Changing a nanobody against a Microcella DUF2461 family protein

The starting design is a nanobody whose modelled position on its target, a DUF2461 family protein from Microcella, is uncertain.

Target: MSSHNLAPAVAWFERVAADNTREFWQRERSAYRSDVSGPFAALLAEVDRDASAWKVYRPHNDTRFGSDRGPLKTFIGALRVEPDGTGRYLQLDARGLLASSGMPFLAPDQLPRWRAALLDTPGSAFASAVERATAAGGTLKSGYPEPLVRAPRGVDPEHPRIVWLRWKGVEVYGRHAADAPDAAAAIRSTWDAGAEVCRWLAEHVGPSALERPRR

Starting nanobody: QVQLQESGGGLVQAGGSLRLSCAASGRTSSLDIMGWFRQAPGKEREFVTAISWSGGSTNYADSVKGRFTISRDNAKNTAYLQMNSLKPEDTAVYYCAGDDGTGMWYLPLADYWGQGTQVTVSS

Predicted complex (target, then binder):
């Protein structure tokens, strides 16, 4: 069991939220690695031995999004996408840790497979996987972009799984305190809670053939 | 580093059309997805549309589906947004975004954003 001190990172994001300016960055950037990116990378390496498979997002925003965004992100995040089309996400911000997994965006060749599986025998297995994920502390949410307003064409609007049939992406997520006694275990517990949902997605939806393969 | 630059915004009457462009420069081979967001005065930024590198994977917000079309010319490293049947509700600053994610489009967290271009639709 290892212990990570994430309090400096939380304090960093609190200070960014209060003073999100270029001057703040010039003043504080030398501490970013020790307070934020170093501890985050160490935690990521603890939860996944293959840390190099993760994309860690950069600290800067585009300043043209108005005053409430400022030049700096108010979080640090990392994404890993698997060959089966599922992915895992980890974020640290002033509220602590967020972990999630799933297929947050279903490509045009994936979306029909998602819907076909939900309409057929696999749909009850998905519902059971969601019940178990929820019992384990995960929260199922719609991904990105926002769901259809109405039932998909040809689908009964009263279908028992209509809410999910309208979705265009799907995740299981959880939040944890930054000072959790074992942050890595907490993160893994969220990813473990979503594991059956992710296996269902890998089996019945699978990766998109329409996306650029990694080379 | 990738730089994104929008163009093509302007003032148009309701029912009219505009075509936005987003030119990418730099290490553009890392752009697996490009898309458009918009922000109206007093509102939060909202997703409009996205397109994969191959051009075969597109998504649209319900509010623009059937009226807007995204396309991509990889030889020119440029994404286009054709906006037809424009409504006053489409008035916003339109931002281009890009990311190198594979298999998952988490575009709201994208590393690359343009400076924005104003679209104003008068009644």
């Amino acid at each position: 069991m290892s212990s990570h001190n994430l309090a400096p990172a939380v304090a960093w994001f609190e200070r960014v939220a209060a003073d999100n300016t270029r001057e703040f960055w010039q003043r504080e950037r030398s501490a970013y690695r020790s307070d934020v990116s170093g501890p985050f990378a160490a935690l990521l390496a603890e939860v996944d031995r293959d840390a190099s498979a993760w994309k860690v997002y950069r600290p800067h925003n585009d300043t043209r999004f108005g005053s409430d965004r400022g030049p700096l992100k108010t979080f640090i995040g990392a994404l890993r996408v698997e060959p089966d089309g599922t992915g895992r996400y980890l974020q640290l911000d002033a509220r602590g840790l967020l972990a999630s997994s799933g297929m947050p965006f279903l490509a045009p060749d994936q979306l029909p497979r998602w819907r076909a599986a939900l309409l057929d025998t696999p749909g009850s297995a998905f519902a059971s996987a969601v019940e178990r994920a929820t019992a384990a502390g995960g929260t199922l949410k719609s991904g990105y972009p926002e769901p259809l307003v109405r039932a998909p064409r040809g689908v009964d609007p009263e279908h028992p799984r209509i809410v999910w049939l309208r979705w265009k992406g799907v995740e299981v997520y959880g939040r944890h305190a930054a000072d959790a006694p074992d942050a890595a275990a907490a993160i893994r517990s969220t990813w473990d809670a979503g594991a059956e949902v992710c296996r269902w997605l890998a089996e019945h939806v699978g990766p998109s053939a329409l996306e650029r393969p990694r080379r | 580093q990738v730089q994104l630059q929008e163009s093509g915004g302007g003032l148009v009457q309701a029912g009219g059309s505009l075509r936005l462009s987003c030119a990418a420069s730099g290490r553009t081979s890392s752009l697996d997805i490009m898309g458009w967001f918009r922000q109206a005065p007093g509102k939060e930024r909202e997703f409009v549309t996205a397109i994969s590198w191959s051009g075969g994977s597109t998504n649209y917000a319900d509010s623009v589906k059937g009226r807007f079309t995204i396309s991509r010319d990889n030889a020119k490293n440029t994404a286009y947004l054709q906006m037809n049947s424009l409504k006053p509700e489409d008035t916003a600053v339109y931002y281009c975004a890009g990311d190198d994610g594979t298999g998952m489009w988490y575009l709201p967290l994208a590393d690359y954003w343009g400076q924005g271009t104003q679209v104003t639709v008068s009644s």

All structures and binding effects here are computed, and only experiments could confirm them. Residues are numbered sequentially along each chain, not by an antibody scheme, and belong to the nanobody unless marked as the target's. Each mutant is compared with the parent sequence, the best design so far.

1. What does I51T+S57D do? Both positions lie in CDR2, with no dependable contacts to go by. Result: The mutant is a poorer predicted binder and is dropped. Its placement is also uncertain, so contacts cannot explain why.

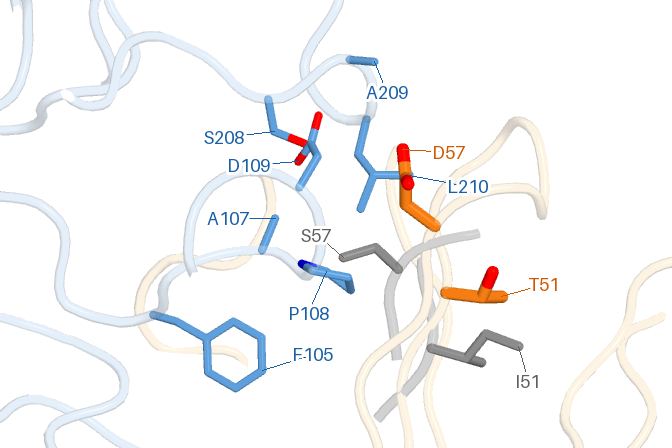
S57D and I51T near target F105, P108, D109 and L210, with old side chains gray, new ones orange and target residues blue. These views use one predicted model apiece and draw its polar contacts as dashes; the text goes by what most predictions agree on, which may be fewer bonds.

2. What about G56K? This CDR2 glycine has no established contacts either. Result: Predicted binding is about level, and the parent sequence stays. The lysine finds no lasting partner on the target.

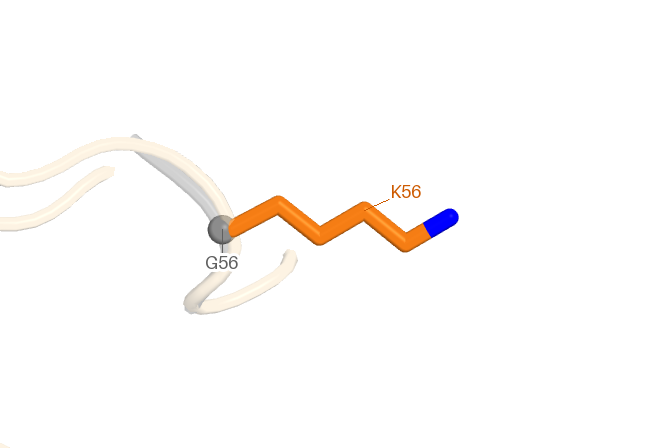
G56K, with the old binder laid onto the new pose and no target residue close enough to draw.

3. How does N59M+D100S fare? N59 is in CDR2 and D100 in CDR3, neither reliably placed. Result: The calculation favors this mutant, which becomes the parent sequence. M59 lies against target P108, D109 and L210, while S100 grazes target K55. Methionine plausibly suits the proline and leucine, but either change could be responsible.

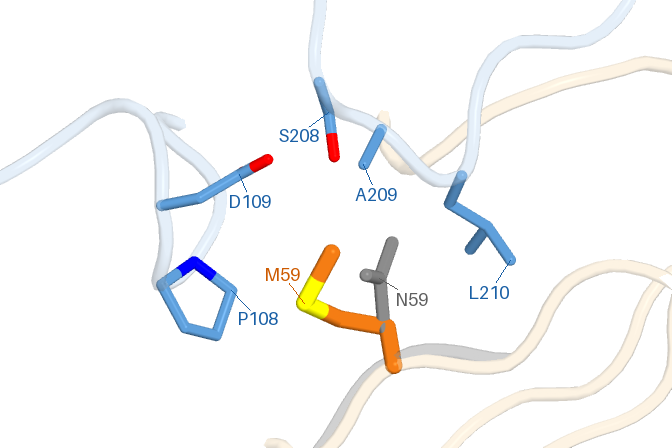
N59M near target P108, D109 and L210, with the old binder laid onto the new pose.

4. What follows from S30M+P108D? S30 in CDR1 brushes target R214, and P108 in CDR3 rests on target F105 and Y144. Result: The mutant is disfavored by the calculation and set aside. Its placement becomes uncertain. A charge beside two aromatic rings may be costly, though S30M could contribute.

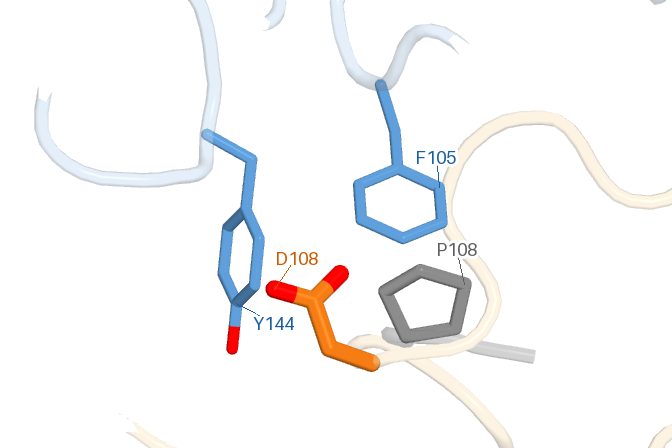
P108D near target F105 and Y144, with the mutant laid onto the earlier design's pose.

5. And P108F alone? It replaces the same proline next to target F105 and Y144. Result: This is a much better predicted binder and the new parent sequence. F108 meets target F105, and so does W105. Y106 gains a hydrogen bond to the target V81 backbone, and framework Y95 reaches target R64. A larger nonpolar side chain, or release from proline's backbone constraint, may help CDR3 settle.

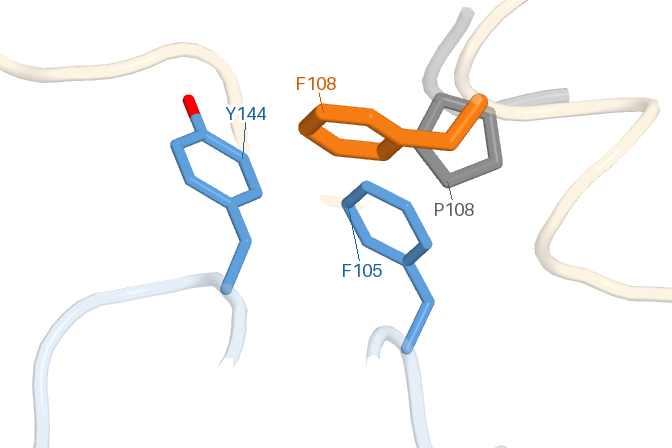
P108F beside target F105 and Y144.

6. What is the effect of I51P+T58L? Both CDR2 residues lightly touch target L210. Result: The calculation disfavors the pair, and neither is kept. P51 still skims that leucine, while L58 has no stable contact. I33 and A50 lose their hold on target L210, despite new contacts from S52 and W53 to target A209. Proline may distort the strand leading into the loop.

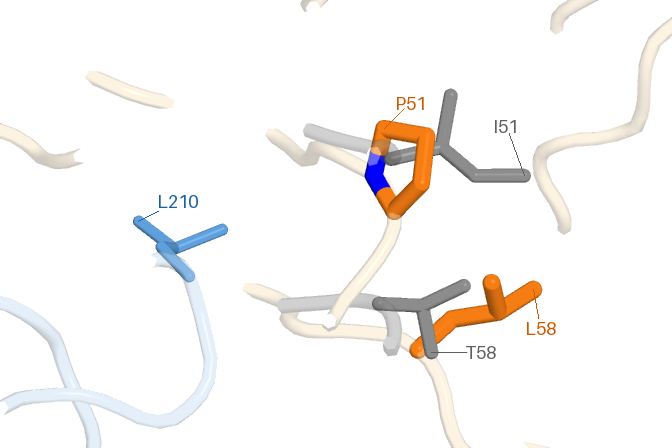
I51P and T58L beside target L210.

7. How does M59N+D99A compare? M59 covers target P108, D109 and L210, and D99 in CDR3 forms a salt bridge with target K55. Result: A poorer predicted binder emerges and is discarded. N59 retains those neighbors and hydrogen-bonds to target D109, but A99 loses the lysine. Y95 and G114 also let go of target R64. The missing salt bridge is a likely cause, though it is not tested alone.

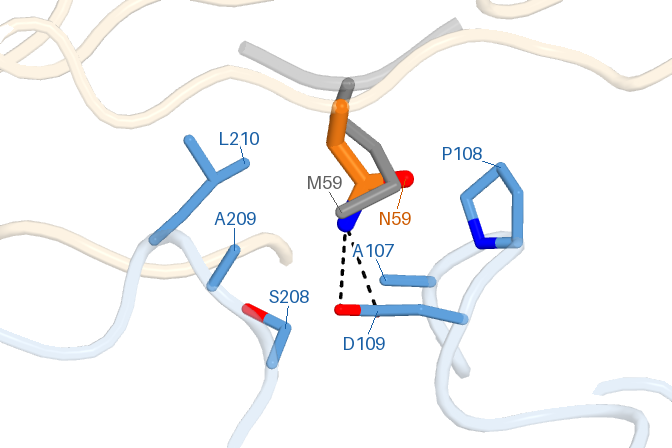
M59N near target P108, D109 and L210.

8. What happens with Y106R+F108H? Y106 lies against target K55, L79 and V81 and bonds to the V81 backbone, while F108 touches target F105. Result: The calculation strongly disfavors this mutant, so the parent sequence stands. The nanobody shifts, with R106 reaching target Y89, S100 and E171, and H108 meeting target Y144. A new salt bridge to target E171 apparently cannot replace the original aromatic packing.

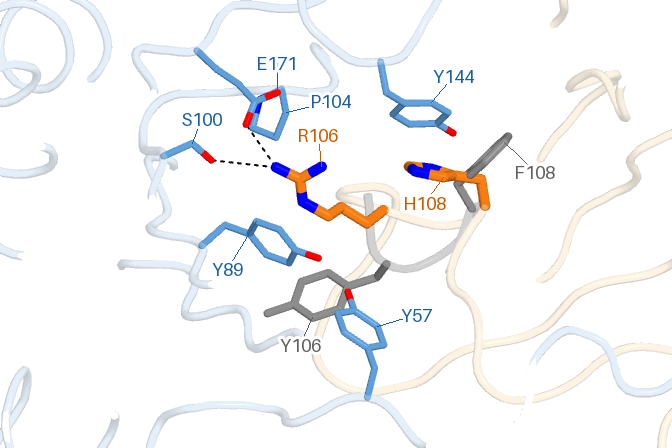
Y106R and F108H near target Y89, S100, Y144 and E171, with the old binder laid onto the new pose.

9. What does T102L bring? T102 in CDR3 sits against target E211 and hydrogen-bonds to the target R212 backbone. Result: Predicted binding hardly moves, and the change is not adopted. L102 only brushes target V81, L210 and E211, while D111 gains a salt bridge with target K73. The threonine's hydrogen bond seems dispensable, or its loss is offset.

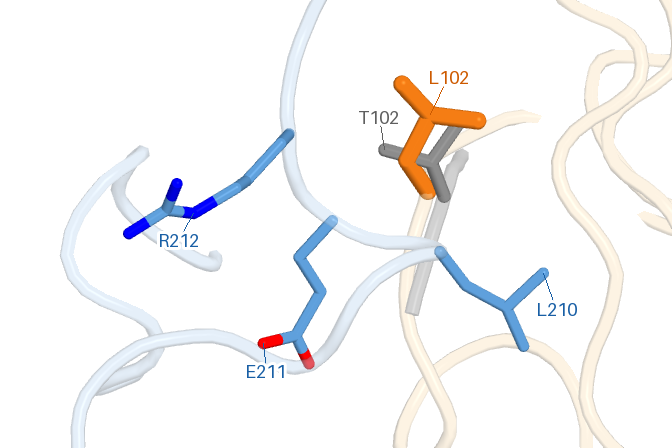
T102L beside target L210, E211 and R212.

10. What about T102D+Y106A? The threonine contacts target E211 and R212, and the tyrosine target K55, L79 and V81. Result: This mutant is a poorer predicted binder and goes no further. D102 makes only glancing contacts, A106 just reaches target Y57 and L79, and W105 trades target V81 for target R88. Losing the ring probably matters, though an acid near target E211 may also hurt.

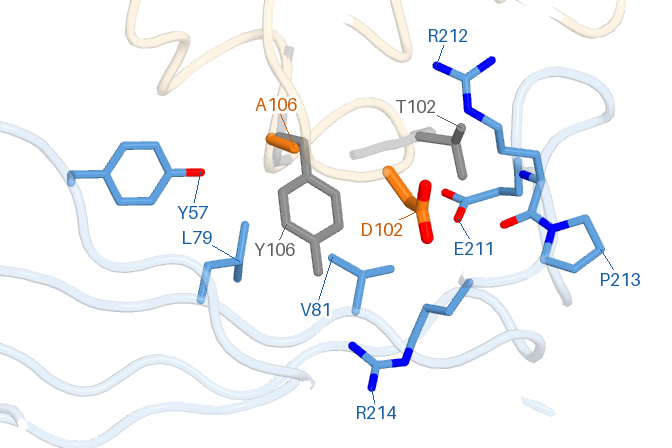
T102D and Y106A near target Y57, L79, V81, E211 and R212.

11. How does Y106R+D111S fare? Y106 sits by target K55, L79 and V81. D111 in CDR3 forms salt bridges with target K55 and R58 and leans on target Y57. Result: The pair is heavily disfavored by the calculation and dropped. R106 puts a positive charge beside target K55. S111 hydrogen-bonds to target K55 and R58, but the salt bridges are gone. Both changes plausibly spoil the match to this basic patch.

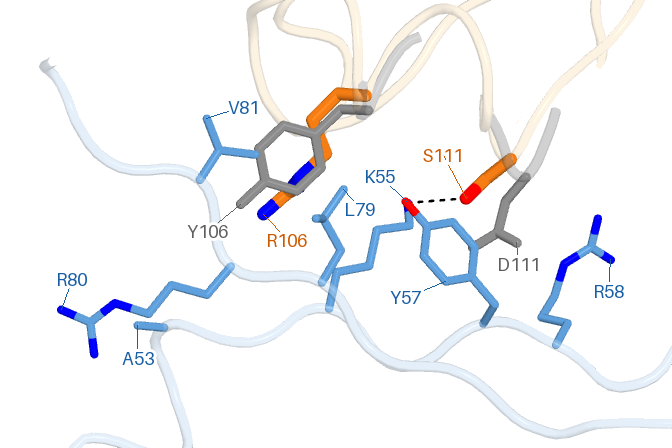
Y106R and D111S near target K55, Y57, R58, L79 and V81.

12. What comes of D32Q+F108I? D32 in CDR1 has no regular target partner, and F108 rests on target F105. Result: The calculation finds little difference, leaving the parent sequence in place. Q32 stays free and I108 keeps the contact with target F105, suggesting that nonpolar bulk can serve here without a ring.

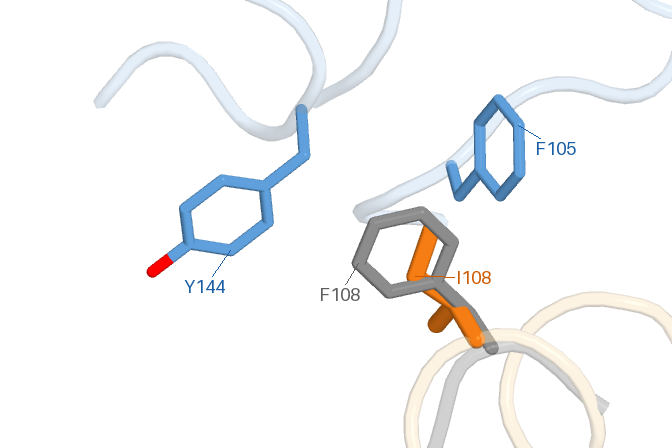
F108I beside target F105 and Y144.

13. And D32R+G103E? D32 makes no lasting target contact, while G103 in CDR3 skims target L210 and E211. Result: The mutant is a far poorer predicted binder and is not retained. R32 finds no partner, and E103 presses against target V81 and the like-charged E211. T102 loses its bond to target R212, and D111 its salt bridge to target R58. Crowding and repulsion at 103 are plausible causes.

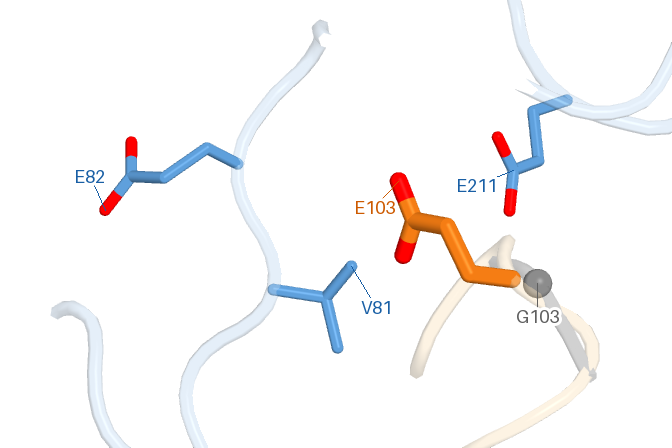
G103E beside target V81, E82 and E211.

14. What does T102E+G103N do? T102 bonds to the target R212 backbone, and G103 lies lightly against target L210 and E211. Result: Again the calculation strongly disfavors the mutant, which is dropped. E102 loses that bond, and Y95 leaves target R64. N103 touches target V81 and hydrogen-bonds to target E211. Even a neutral side chain may disturb this bend, although the added acid at 102 could share the blame.

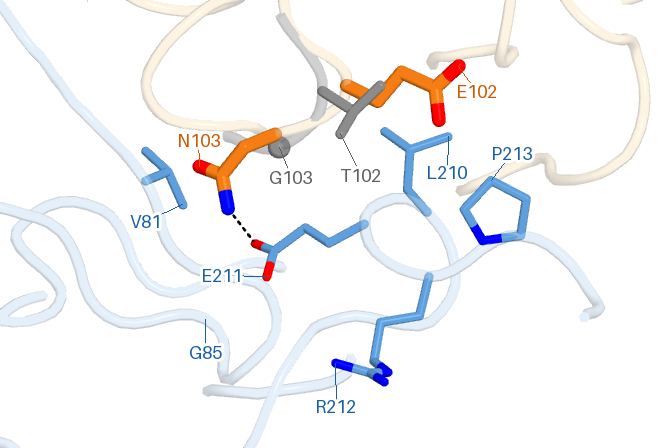
T102E and G103N near target V81, L210, E211 and R212.

15. How does G103Q+D111E compare? G103 borders target L210 and E211, and D111 pairs with target K55 and R58. Result: This is a much poorer predicted binder, so the parent sequence remains. Q103 bonds to the target E82 backbone, E111 keeps its salt bridge to target K55 but not R58, and M104 slips off target F105. The repeated losses suggest that 103 needs glycine's size or flexibility, though it is never changed alone.

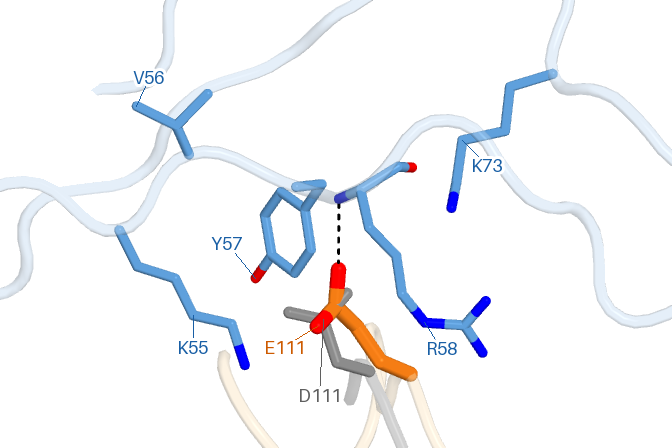
D111E near target K55, Y57, R58 and K73.

16. What follows from D32N+S52T? Neither D32 in CDR1 nor S52 in CDR2 contacts the target consistently. Result: The mutant is favored by the calculation and becomes the parent sequence. N32 remains free, while T52 rests on target L210. Threonine's extra methyl group may improve packing there, but removing the charge at 32 could also contribute.

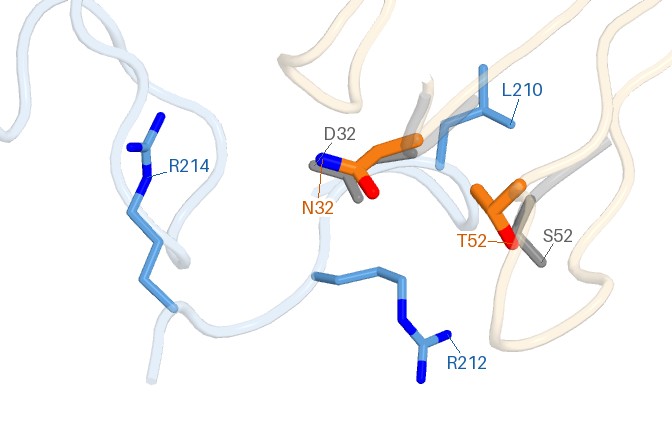
S52T and D32N near target L210, R212 and R214.

The best design overall carries D32N+S52T+N59M+D100S+P108F. It is a far better predicted binder than the start, with a confidently modelled interface.

Final nanobody: QVQLQESGGGLVQAGGSLRLSCAASGRTSSLNIMGWFRQAPGKEREFVTAITWSGGSTMYADSVKGRFTISRDNAKNTAYLQMNSLKPEDTAVYYCAGDSGTGMWYLFLADYWGQGTQVTVSS

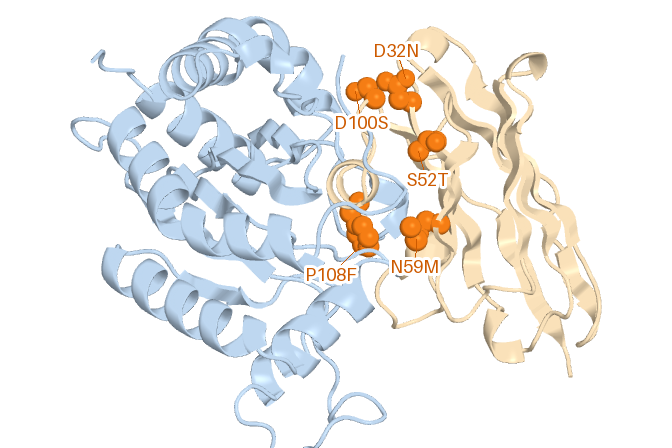
The whole final complex, with the target pale blue, the binder pale orange and side chains that differ from the start as orange spheres.

What does this target want from a binder? The predictions favor nonpolar packing around target F105, supplied by M104, W105 and phenylalanine or isoleucine at 108. They favor aromatic W105 and Y106 over target L79 and V81, with the tyrosine also bonding to the V81 backbone.

The target's basic patch appears to suit aspartates, with D99 and D111 both pairing with target K55, and D111 also contacting target Y57 and R58. I33, A50, T52 and M59 surround target L210 with small or nonpolar side chains. Framework R45, Y95, W113, G114 and Q115 extend the interface over target D62, R64 and F65.

The calculation disfavors mutants that lose the ring at 106, alter the aspartates at 99 or 111, replace G103, put proline at 51, or place aspartate or histidine at 108. Each of these warnings comes from paired changes, so the individual costs remain uncertain.